# Sequence Determinants of a Helical Minibinder Against the Cell Division Protein ZipA

The target is the cell division protein ZipA from Pseudomonadota, shown here as a chain that may be a single domain of the full protein. In bacteria such as Escherichia coli, ZipA helps anchor the tubulin-like protein FtsZ to the membrane at the division site.

Target sequence: MAQEFKAPDMIVTVRLTGRGSATFGGESLLLALQAEGLRHGQFGIFHRHDSADEAQVLFSVASLAEPGSFDLSSMSAMRFPGVSIFLTIPGPRDALTAFDAMLSTAHALATSLDGELLDEHGSRLSIQRERFLREEVIQLRHRRPAS

The binder is a minibinder of 88 residues, built largely from three helices.

Starting binder sequence: NEELEDLIAFMRKVIRRFRRSIAAGDVNAGTSFILRFLIRLFKKGYAQFAKKVEESGDEEDEELLEIAEELIEEAEEILEEMRRRRRR

This is the structural model for those sequences.
Amino acid sequence: MAQEFKAPDMIVTVRLTGRGSATFGGESLLLALQAEGLRHGQFGIFHRHDSADEAQVLFSVASLAEPGSFDLSSMSAMRFPGVSIFLTIPGPRDALTAFDAMLSTAHALATSLDGELLDEHGSRLSIQRERFLREEVIQLRHRRPAS
Amino acid sequence: NEELEDLIAFMRKVIRRFRRSIAAGDVNAGTSFILRFLIRLFKKGYAQFAKKVEESGDEEDEELLEIAEELIEEAEEILEEMRRRRRR
Repeated sequence: MAQEFKAPDMIVTVRLTGRGSATFGGESLLLALQAEGLRHGQFGIFHRHDSADEAQVLFSVASLAEPGSFDLSSMSAMRFPGVSIFLTIPGPRDALTAFDAMLSTAHALATSLDGELLDEHGSRLSIQRERFLREEVIQLRHRRPAS
Repeated sequence: NEELEDLIAFMRKVIRRFRRSIAAGDVNAGTSFILRFLIRLFKKGYAQFAKKVEESGDEEDEELLEIAEELIEEAEEILEEMRRRRRR
């Protein structure tokens, strides 16, 4: 069922990479994504669906390697330099709830895969940077453009 | 139509962001995929509004649709530029 489009105000992106020049094994990456409740789907990337409405996507995960999507038939035999984890605001859930869910998943993946989280600019995603991003999401929630 | 104006404003913000990515050399496949994903959202929004505007016939909204179409084309040009820069 097609959902009525609403233009996003913001896109939030973090990256998960191996430490240094390390890469992730594709089987390990696939298992980690699945353990975090992500499913491969639209556009050939992984999505976390809203538990209340499975048609809605909370956030998504794309490959940092060309072409950005994942081919499940070959993924287990490949290695990956990392992934981008992203969402748009507004989405199907409260923006802060969605942001917190995405960051929780990002941290779980980093732990499981022994990787590093980076911000959208490629700098280390410090706790201070996470708090700054969270405050931006909070400020966006309080802004209400006329509709 | 405020919703269509919101889409246009978001498209412009995205275009500016990804032009900065190109300038900074951030053209990897993951960054490009995010832009490709956003272009699909732009096109979905465009199609929905085009249908509503066709039904209403509002001339101002027709002009906004033309702007949105041009911005989609600009976003696609940025995406292709990122791909070219990834090739050595």

The site on the target combines a β-sheet face with the loops around it. Target residues I11, I45, A62 and F86 on the strands, with F43 in a loop, offer an apolar surface. A second apolar patch comes from the loop residues F5, A7 and P8. Charged target residues are scattered around these patches: E4, E66 and E120 are acidic, while R15 and R144 are basic. Helices 1 and 2 of the starting binder supply most of its contacts, and helix 3 adds a salt bridge from R86 to target E66.

Every structure here, and every verdict on binding, is the product of computation and not of experiment. Each candidate is compared with the parent sequence, meaning the best design up to that point, and its replacements are carried forward only if it is predicted to be better.

## 1. Candidate A29Y with L41Q

With A29Y and L41Q, the binder is predicted to hold the target less firmly, so the parent sequence stays unchanged. Both positions lie on helix 2. In the parent, A29 rests against target A65 and E66, while L41 lies at the margin of F5, P8 and T88. The model does not place either new side chain reliably. Tyrosine is much larger than alanine, and glutamine brings polarity to a largely apolar patch; either could plausibly contribute, but the pair is not separated.

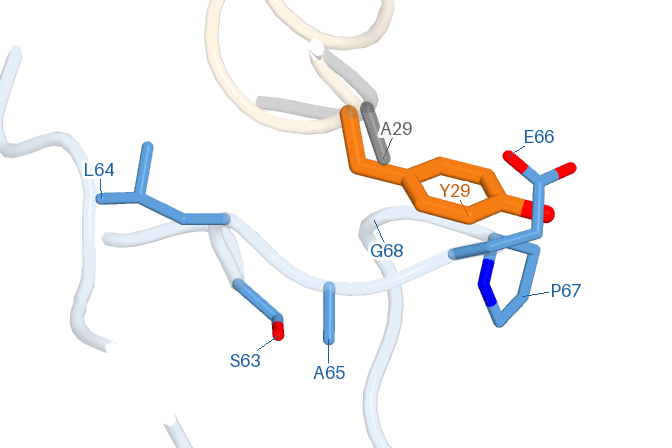
Close-up of binder A29Y laid onto the earlier design's pose, with the old side chain in gray, the new one in orange and target residues S63 to G68 in blue. Dashes in these pictures mark polar contacts in a single prediction; a bond that most other predictions lack is treated as absent in the text.

## 2. Candidate F33Y with F49M

The pair F33Y and F49M is flagged as probably looser than the parent sequence, which is retained. On helix 2, the parent's F33 fills a surface made by target I45, A62, G68 and S69, and F49 makes a marginal contact with F5. Neither replacement has a dependable modelled position. The hydroxyl of tyrosine may sit poorly in this mostly apolar surroundings, though F49M could equally be responsible.

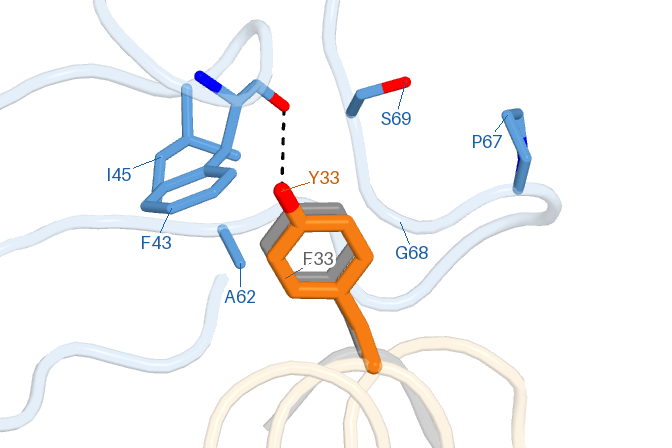
Close-up of binder F33Y, with target residues F43, I45, A62, P67, G68 and S69.

## 3. Candidate F33W with I34D

Engagement of the target by the variant carrying F33W and I34D is predicted to wane, and neither replacement is kept. These neighbours on helix 2 both face the sheet: F33 covers I45, A62, G68 and S69 of the target, and I34 meets T13 and F86. The new side chains are not placed with confidence. A plausible inference is that the charge of D34 is costly beside the target's F86, but the larger ring of W33 may also matter.

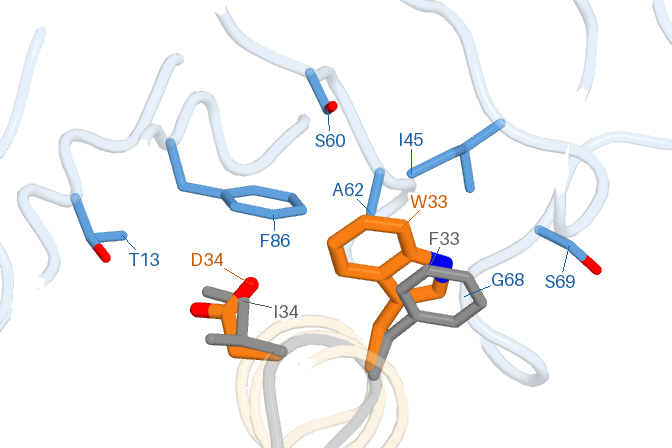
Close-up of binder F33W and I34D laid onto the earlier design's pose, with target residues T13, I45, S60, A62, G68, S69 and F86.

## 4. Candidate D26N with L41M

Following D26N and L41M, the target is expected to be bound about as well as by the parent sequence, which therefore remains in place. D26, in the loop between helices 1 and 2, forms a salt bridge with target R15. The neutral N26 cannot, and its side chain instead hydrogen-bonds to the backbone of target E120. M41 makes fuller contact with target F5 and P8, while the binder's R17 gains contacts with target I11 and T13. These gains may offset the lost salt bridge.

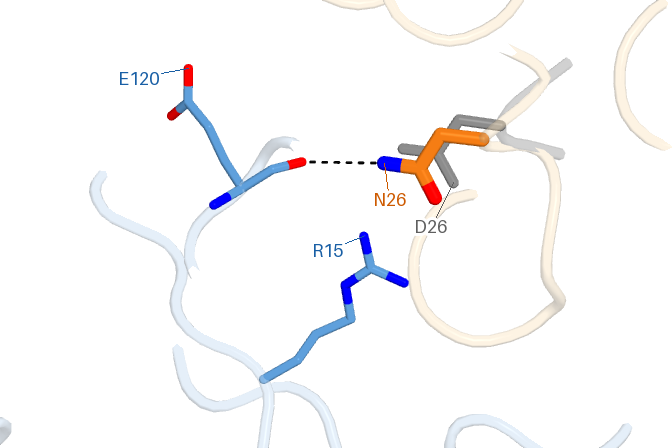
Close-up of binder D26N, with target residues R15 and E120.

## 5. Candidate F37R

With F37R, the binder is predicted to hold the target less firmly, and F37 is retained. This helix 2 residue lies against two aromatic side chains of the target, F43 and F86. The model gives no trustworthy position for R37. Because this is a single replacement, the loss belongs to position 37, and the likely reason is that a charged side chain suits this aromatic surface less well than a phenyl ring.

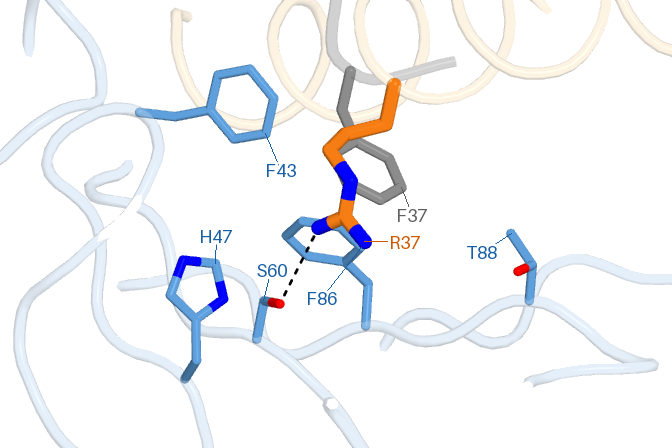
Close-up of binder F37R, with target residues F43, H47, S60, F86 and T88.

## 6. Candidate F33Y with Q48N

F33Y, now paired with Q48N, is flagged as probably looser than the parent sequence, and both original residues stay. F33 again gives up a well-defined contact with target I45, A62, G68 and S69. Q48, further along helix 2, touches E4 and F5, and its side chain hydrogen-bonds to the backbone of F5. Neither new residue is modelled reliably. Asparagine is shorter than glutamine and may not reach as well, but the contribution of each replacement remains open.

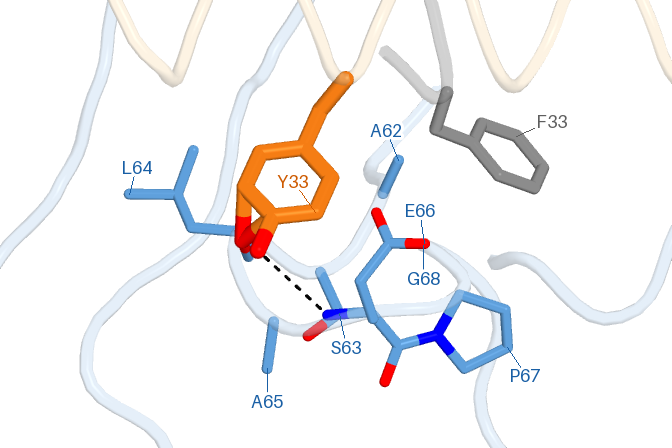
Close-up of binder F33Y, with target residues A62 to G68.

## 7. Candidate F37Y

Engagement of the target by the F37Y variant is predicted to intensify, so Y37 enters the parent sequence. The contacts are the same before and after: F37 and Y37 both lie against target F43 and F86. Tyrosine keeps the aromatic ring and adds a hydroxyl group, but no new contact accounts for the improvement. The listed contacts therefore show why the replacement is tolerated, not why it helps.

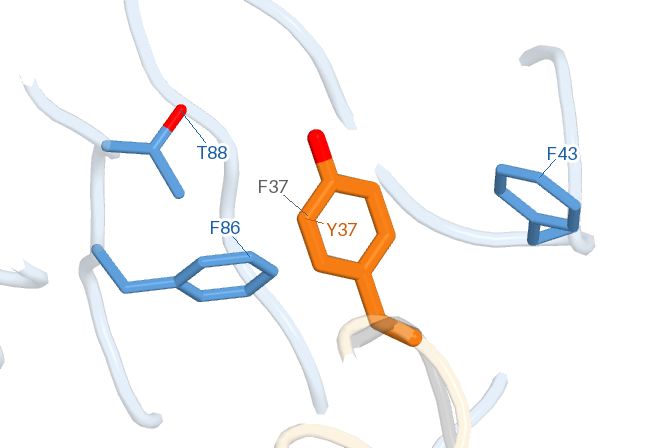
Close-up of binder F37Y, with target residues F43, F86 and T88.

## 8. Candidate Y37G with K44R

Following Y37G and K44R, the target is expected to be bound far worse than by the parent sequence, and Y37 and K44 are kept. Y37 contacts F43 and F86 of the target, while K44, also on helix 2, lies along F5. Neither G37 nor R44 has a confident modelled position. Glycine has no side chain with which to cover the two target phenylalanines, a likely source of the loss, although K44R is not tested separately.

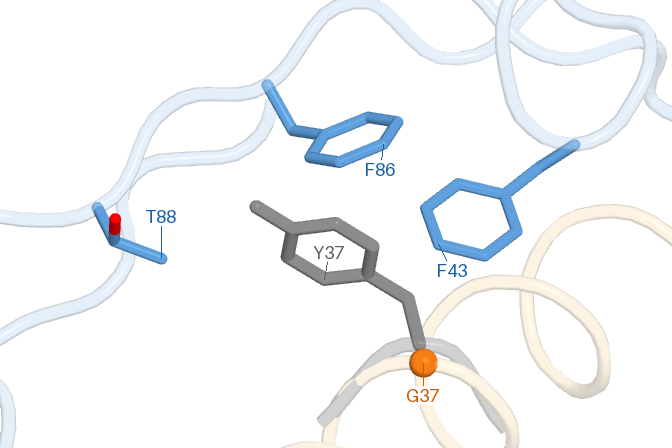
Close-up of binder Y37G, with target residues F43, F86 and T88.

## 9. Candidate L41I with R83E

With L41I and R83E, the binder is predicted to hold the target more firmly, and both replacements are carried forward. On helix 2, L41 touches target F5; I41 keeps that contact and adds P8. Position 83, on helix 3, has no lasting contact with the target before or after its charge is reversed. The added apolar contact may help, but M41 reaches the same two residues in an earlier candidate without a gain, so the cause is unsettled.

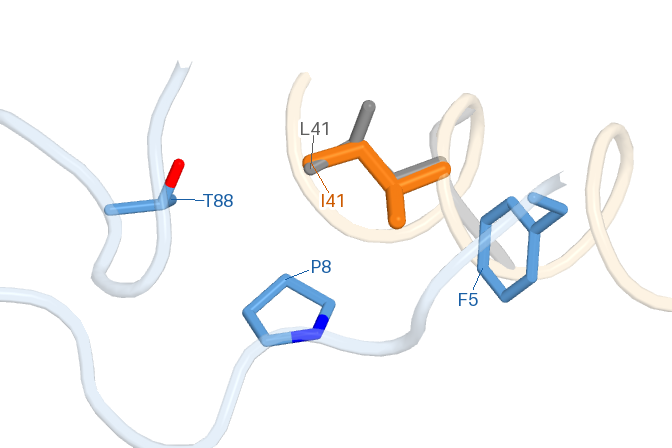
Close-up of binder L41I, with target residues F5, P8 and T88.

## 10. Candidate K13L

K13L is flagged as probably far looser than the parent sequence, and K13 is retained. The side chain of this helix 1 lysine hydrogen-bonds to the backbone of target D9. L13 only grazes D9 and cannot form that bond. The binder's R17 gains a contact with target I11, but this evidently does not compensate. As the only replacement, K13L points to a need for a polar, hydrogen-bonding side chain here.

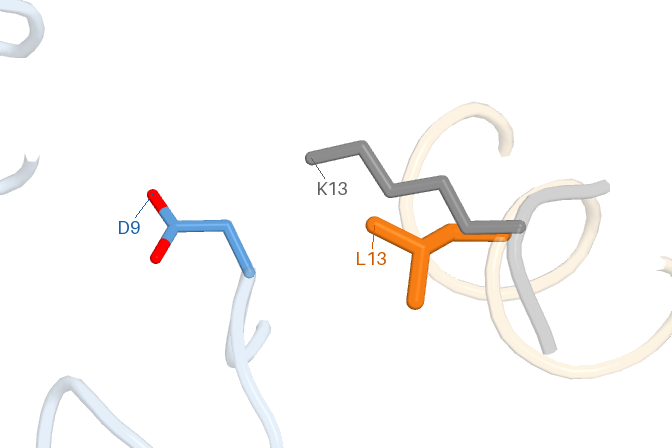
Close-up of binder K13L, with target residue D9.

## 11. Candidate R17S with L38F

Engagement of the target by the variant with R17S and L38F is predicted to wane severely, so neither is adopted. R17, on helix 1, forms a salt bridge with target E120, whereas S17 has no lasting contact. On helix 2, F38 keeps L38's contact with I11 and adds T88. Nearby, the binder's F10 exchanges target M10 for I11, I41 loses P8 and Q48 loses E4. The missing salt bridge is a reasonable suspect, but the larger F38 cannot be excluded.

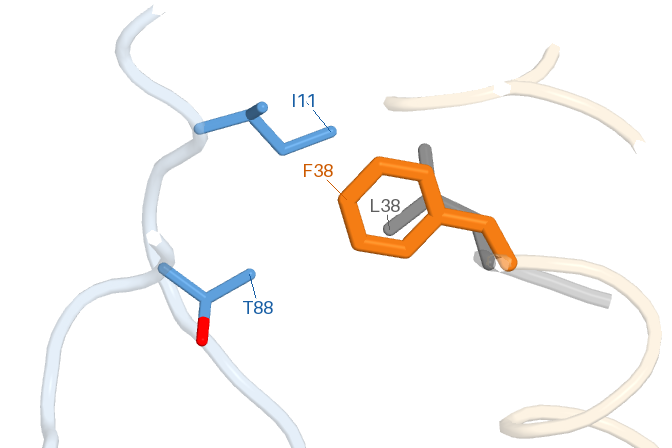
Close-up of binder L38F, with target residues I11 and T88.

## 12. Candidate L7Y with G45I

Following L7Y and G45I, the target is expected to be bound far worse than by the parent sequence, which is left as it is. L7, on helix 1, touches target F5 and A7; Y7 keeps only A7. On helix 2, G45 lies at the edge of F5, and I45 moves to A7. The side chains of K13 and Q48 lose their hydrogen bonds to the target backbone at D9 and F5, and I41 loses P8. The bulkier side chains may disturb this closely fitted region, though their effects are not separated.

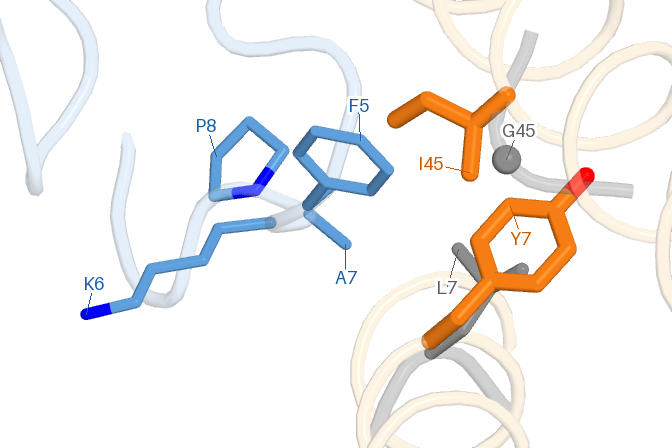
Close-up of binder L7Y and G45I, with target residues F5, K6, A7 and P8.

## 13. Candidate L7V with R40T

With L7V and R40T, the binder is predicted to hold the target far less firmly, and both are set aside. The direct contacts survive: V7 still meets target F5 and A7, and T40, on helix 2, still meets F43. The losses lie elsewhere, in K13's hydrogen bond to the backbone of D9, I41's contact with P8 and Q48's contact with F5. Valine is smaller than leucine and may fill the space less completely, but R40T also removes a positive charge.

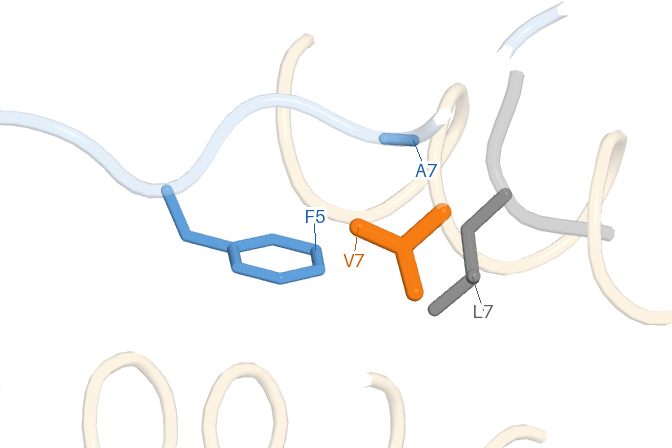
Close-up of binder L7V, with target residues F5 and A7.

## 14. Candidate F33I with Y37F

The pair F33I and Y37F is flagged as probably indistinguishable from the parent sequence, so F33 and Y37 remain. I33 keeps target I45, A62 and G68 but loses S69, while F37 retains F43 and F86. Elsewhere, A29 trades target A65 for P67, R36 gains F43, T31 loses its hydrogen bond to R15 and Q48 loses E4. Both replacements preserve apolar contact, which may explain the small net effect. Any cost of restoring F37 could be hidden by its partner.

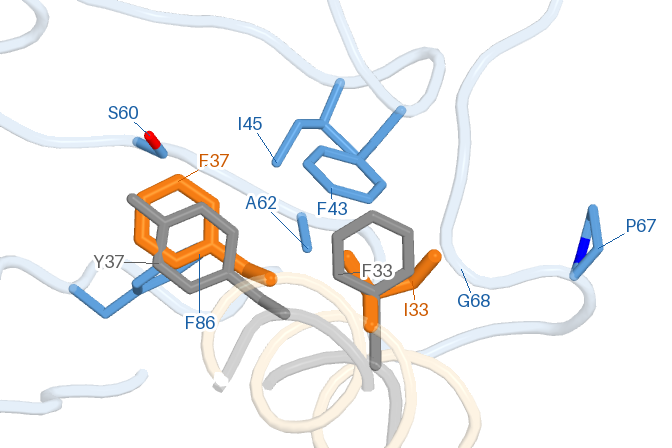
Close-up of binder F33I and Y37F, with target residues F43, I45, S60, A62, P67, G68 and F86.

## 15. Candidate L7F with F49L

Engagement of the target by the variant with L7F and F49L is predicted to wane severely, and the parent sequence persists. F7 keeps both target contacts of L7, F5 and A7. L49, on helix 2, loses the contact that F49 makes with F5, and Q48 no longer touches E4. The loss of an aromatic side chain beside F5 is a possible reason, as is the greater size of F7; the pair does not distinguish them.

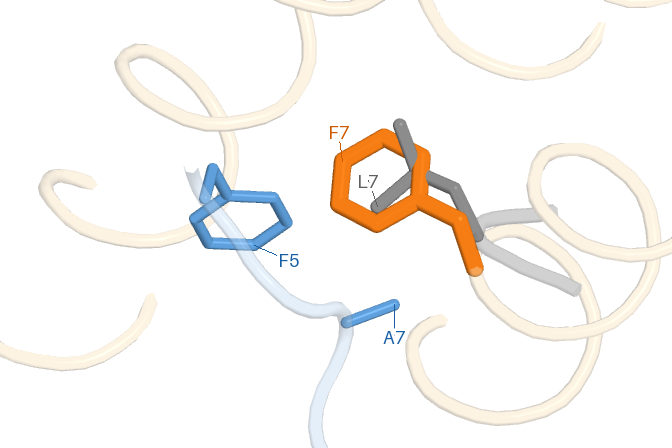
Close-up of binder L7F, with target residues F5 and A7.

## 16. Candidate F10M

Following F10M, the target is expected to be bound far worse than by the parent sequence, and F10 is kept. This helix 1 residue lies over target P8, D9 and M10. M10 of the binder retains all three and even adds I11. Q48 loses E4, but the same loss accompanies an unchanged prediction in the F33I and Y37F candidate. The contacts therefore do not explain the result; the missing aromatic ring is one possibility.

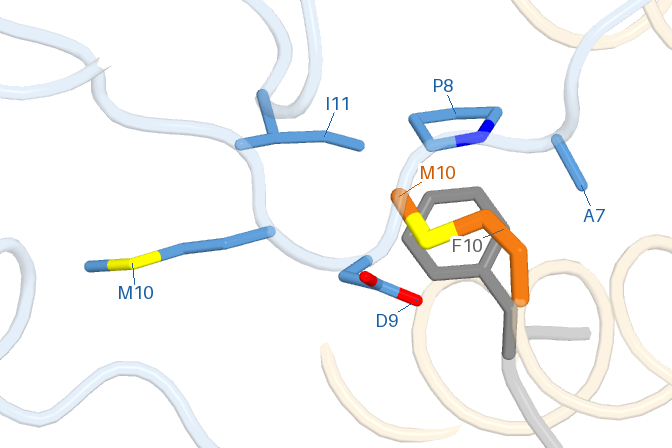
Close-up of binder F10M, with target residues A7, P8, D9, M10 and I11.

## 17. Candidate A29G with F33M

With A29G and F33M, the binder is predicted to hold the target far more firmly, and both replacements join the parent sequence. On helix 2, A29 touches target A65 and E66; G29 instead forms a backbone-to-backbone hydrogen bond with L64. M33 keeps all of F33's contacts, with I45, A62, G68 and S69, and adds F43. Q48 loses E4. The new hydrogen bond and the wider apolar contact both plausibly help, but their shares are unknown.

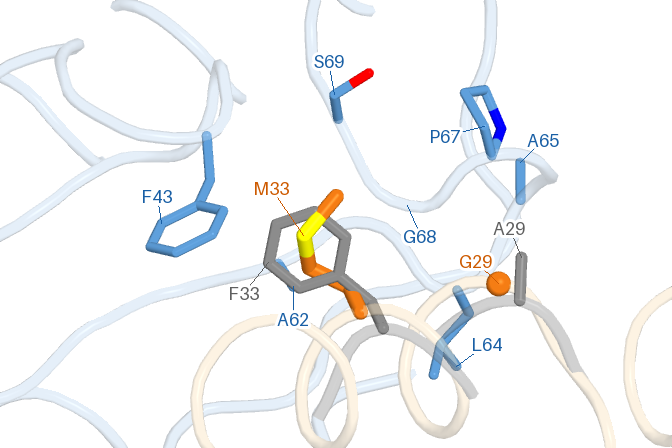
Close-up of binder F33M and A29G, with target residues F43, A62, L64, A65, P67, G68 and S69.

## 18. Candidate A9R with E54A

The pair A9R and E54A is flagged as probably indistinguishable from the parent sequence, and neither is carried forward. Position 9 on helix 1 and position 54 on helix 2 have no lasting contact with the target, before or after replacement. Their distance from the interface is the likely reason that these changes in charge have little predicted effect.

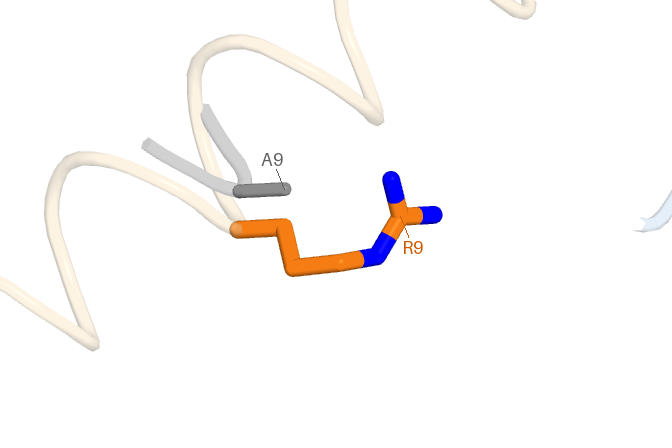
Close-up of binder A9R, where no target residue is close enough to be drawn.

## 19. Candidate D6E

Engagement of the target by the D6E variant is predicted to persist essentially unchanged, so D6 stays. On helix 1, D6 lies only at the fringe of target A7 and R144, whereas E6 forms a salt bridge with R144. The contacts do not explain why this apparent gain brings no advantage. D6 already places a negative charge near R144, so the replacement may add little.

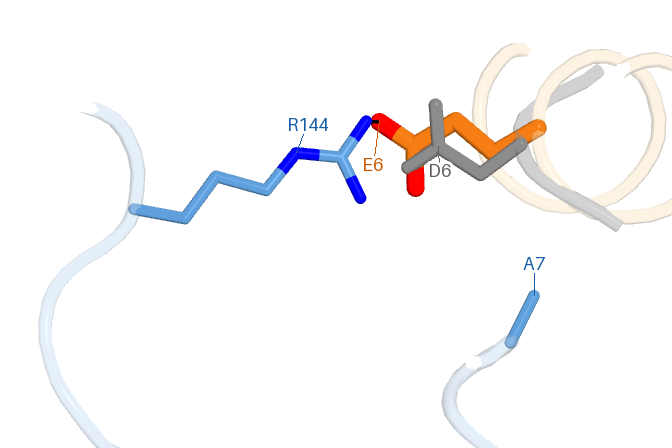
Close-up of binder D6E, with target residues A7 and R144.

## The resulting design

The best design is the parent sequence that emerges from the A29G and F33M candidate. It differs from the starting binder by A29G, F33M, F37Y, L41I and R83E, and is predicted to bind far better.

Final binder sequence: NEELEDLIAFMRKVIRRFRRSIAAGDVNGGTSMILRYLIRIFKKGYAQFAKKVEESGDEEDEELLEIAEELIEEAEEILEEMERRRRR

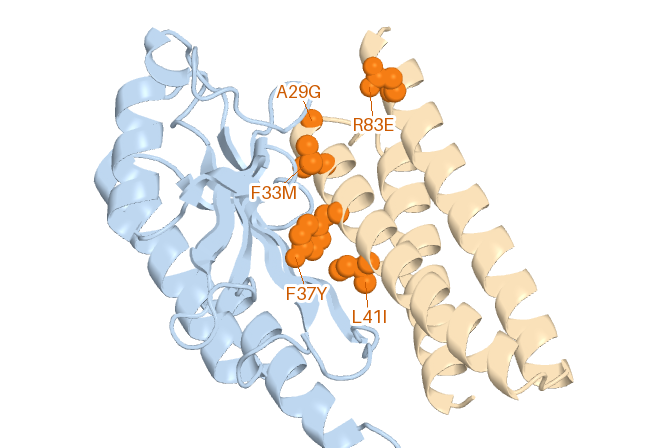
The whole final complex, with the target in pale blue, the binder in pale orange and the side chains that differ from the start as orange spheres.

## What this target wants from a binder

The predictions favor a binder whose second helix covers the sheet with apolar side chains. At position 37, an aromatic residue suits target F43 and F86: tyrosine improves on phenylalanine when tested alone, while arginine fails alone and glycine fails in a pair. At position 33, methionine belongs to the strongest gain and isoleucine to a neutral pair. Tyrosine and tryptophan appear only in losing pairs, so they are best treated with caution.

Position 29 favors a small residue that allows close approach to the target backbone at L64. Glycine appears in the strongest gain and tyrosine in a loss, although both are tested with partners. At position 41, an apolar side chain suits F5 and P8: isoleucine accompanies a gain, methionine a neutral result and glutamine a loss.

Helix 1 is less forgiving. K13 needs to keep its hydrogen bond to the backbone of D9, and F10 is best left aromatic, as single replacements at either position are predicted to be far worse. Leucine is the safest choice at position 7, since valine, phenylalanine and tyrosine all occur in much weaker candidates, each with a partner. R17 is worth keeping for its salt bridge with E120, though its loss is never tested alone.

Charge is most useful at the rim, where K52 pairs with target E4, D26 with R15 and R86 with E66. Even there, an additional salt bridge is no guarantee of improvement, as D6E shows. The predictions advise against placing charge on the apolar sheet, removing side chains that cover F43 and F86, and judging a replacement by its contacts alone: F10M keeps its contacts and is still predicted to bind far worse.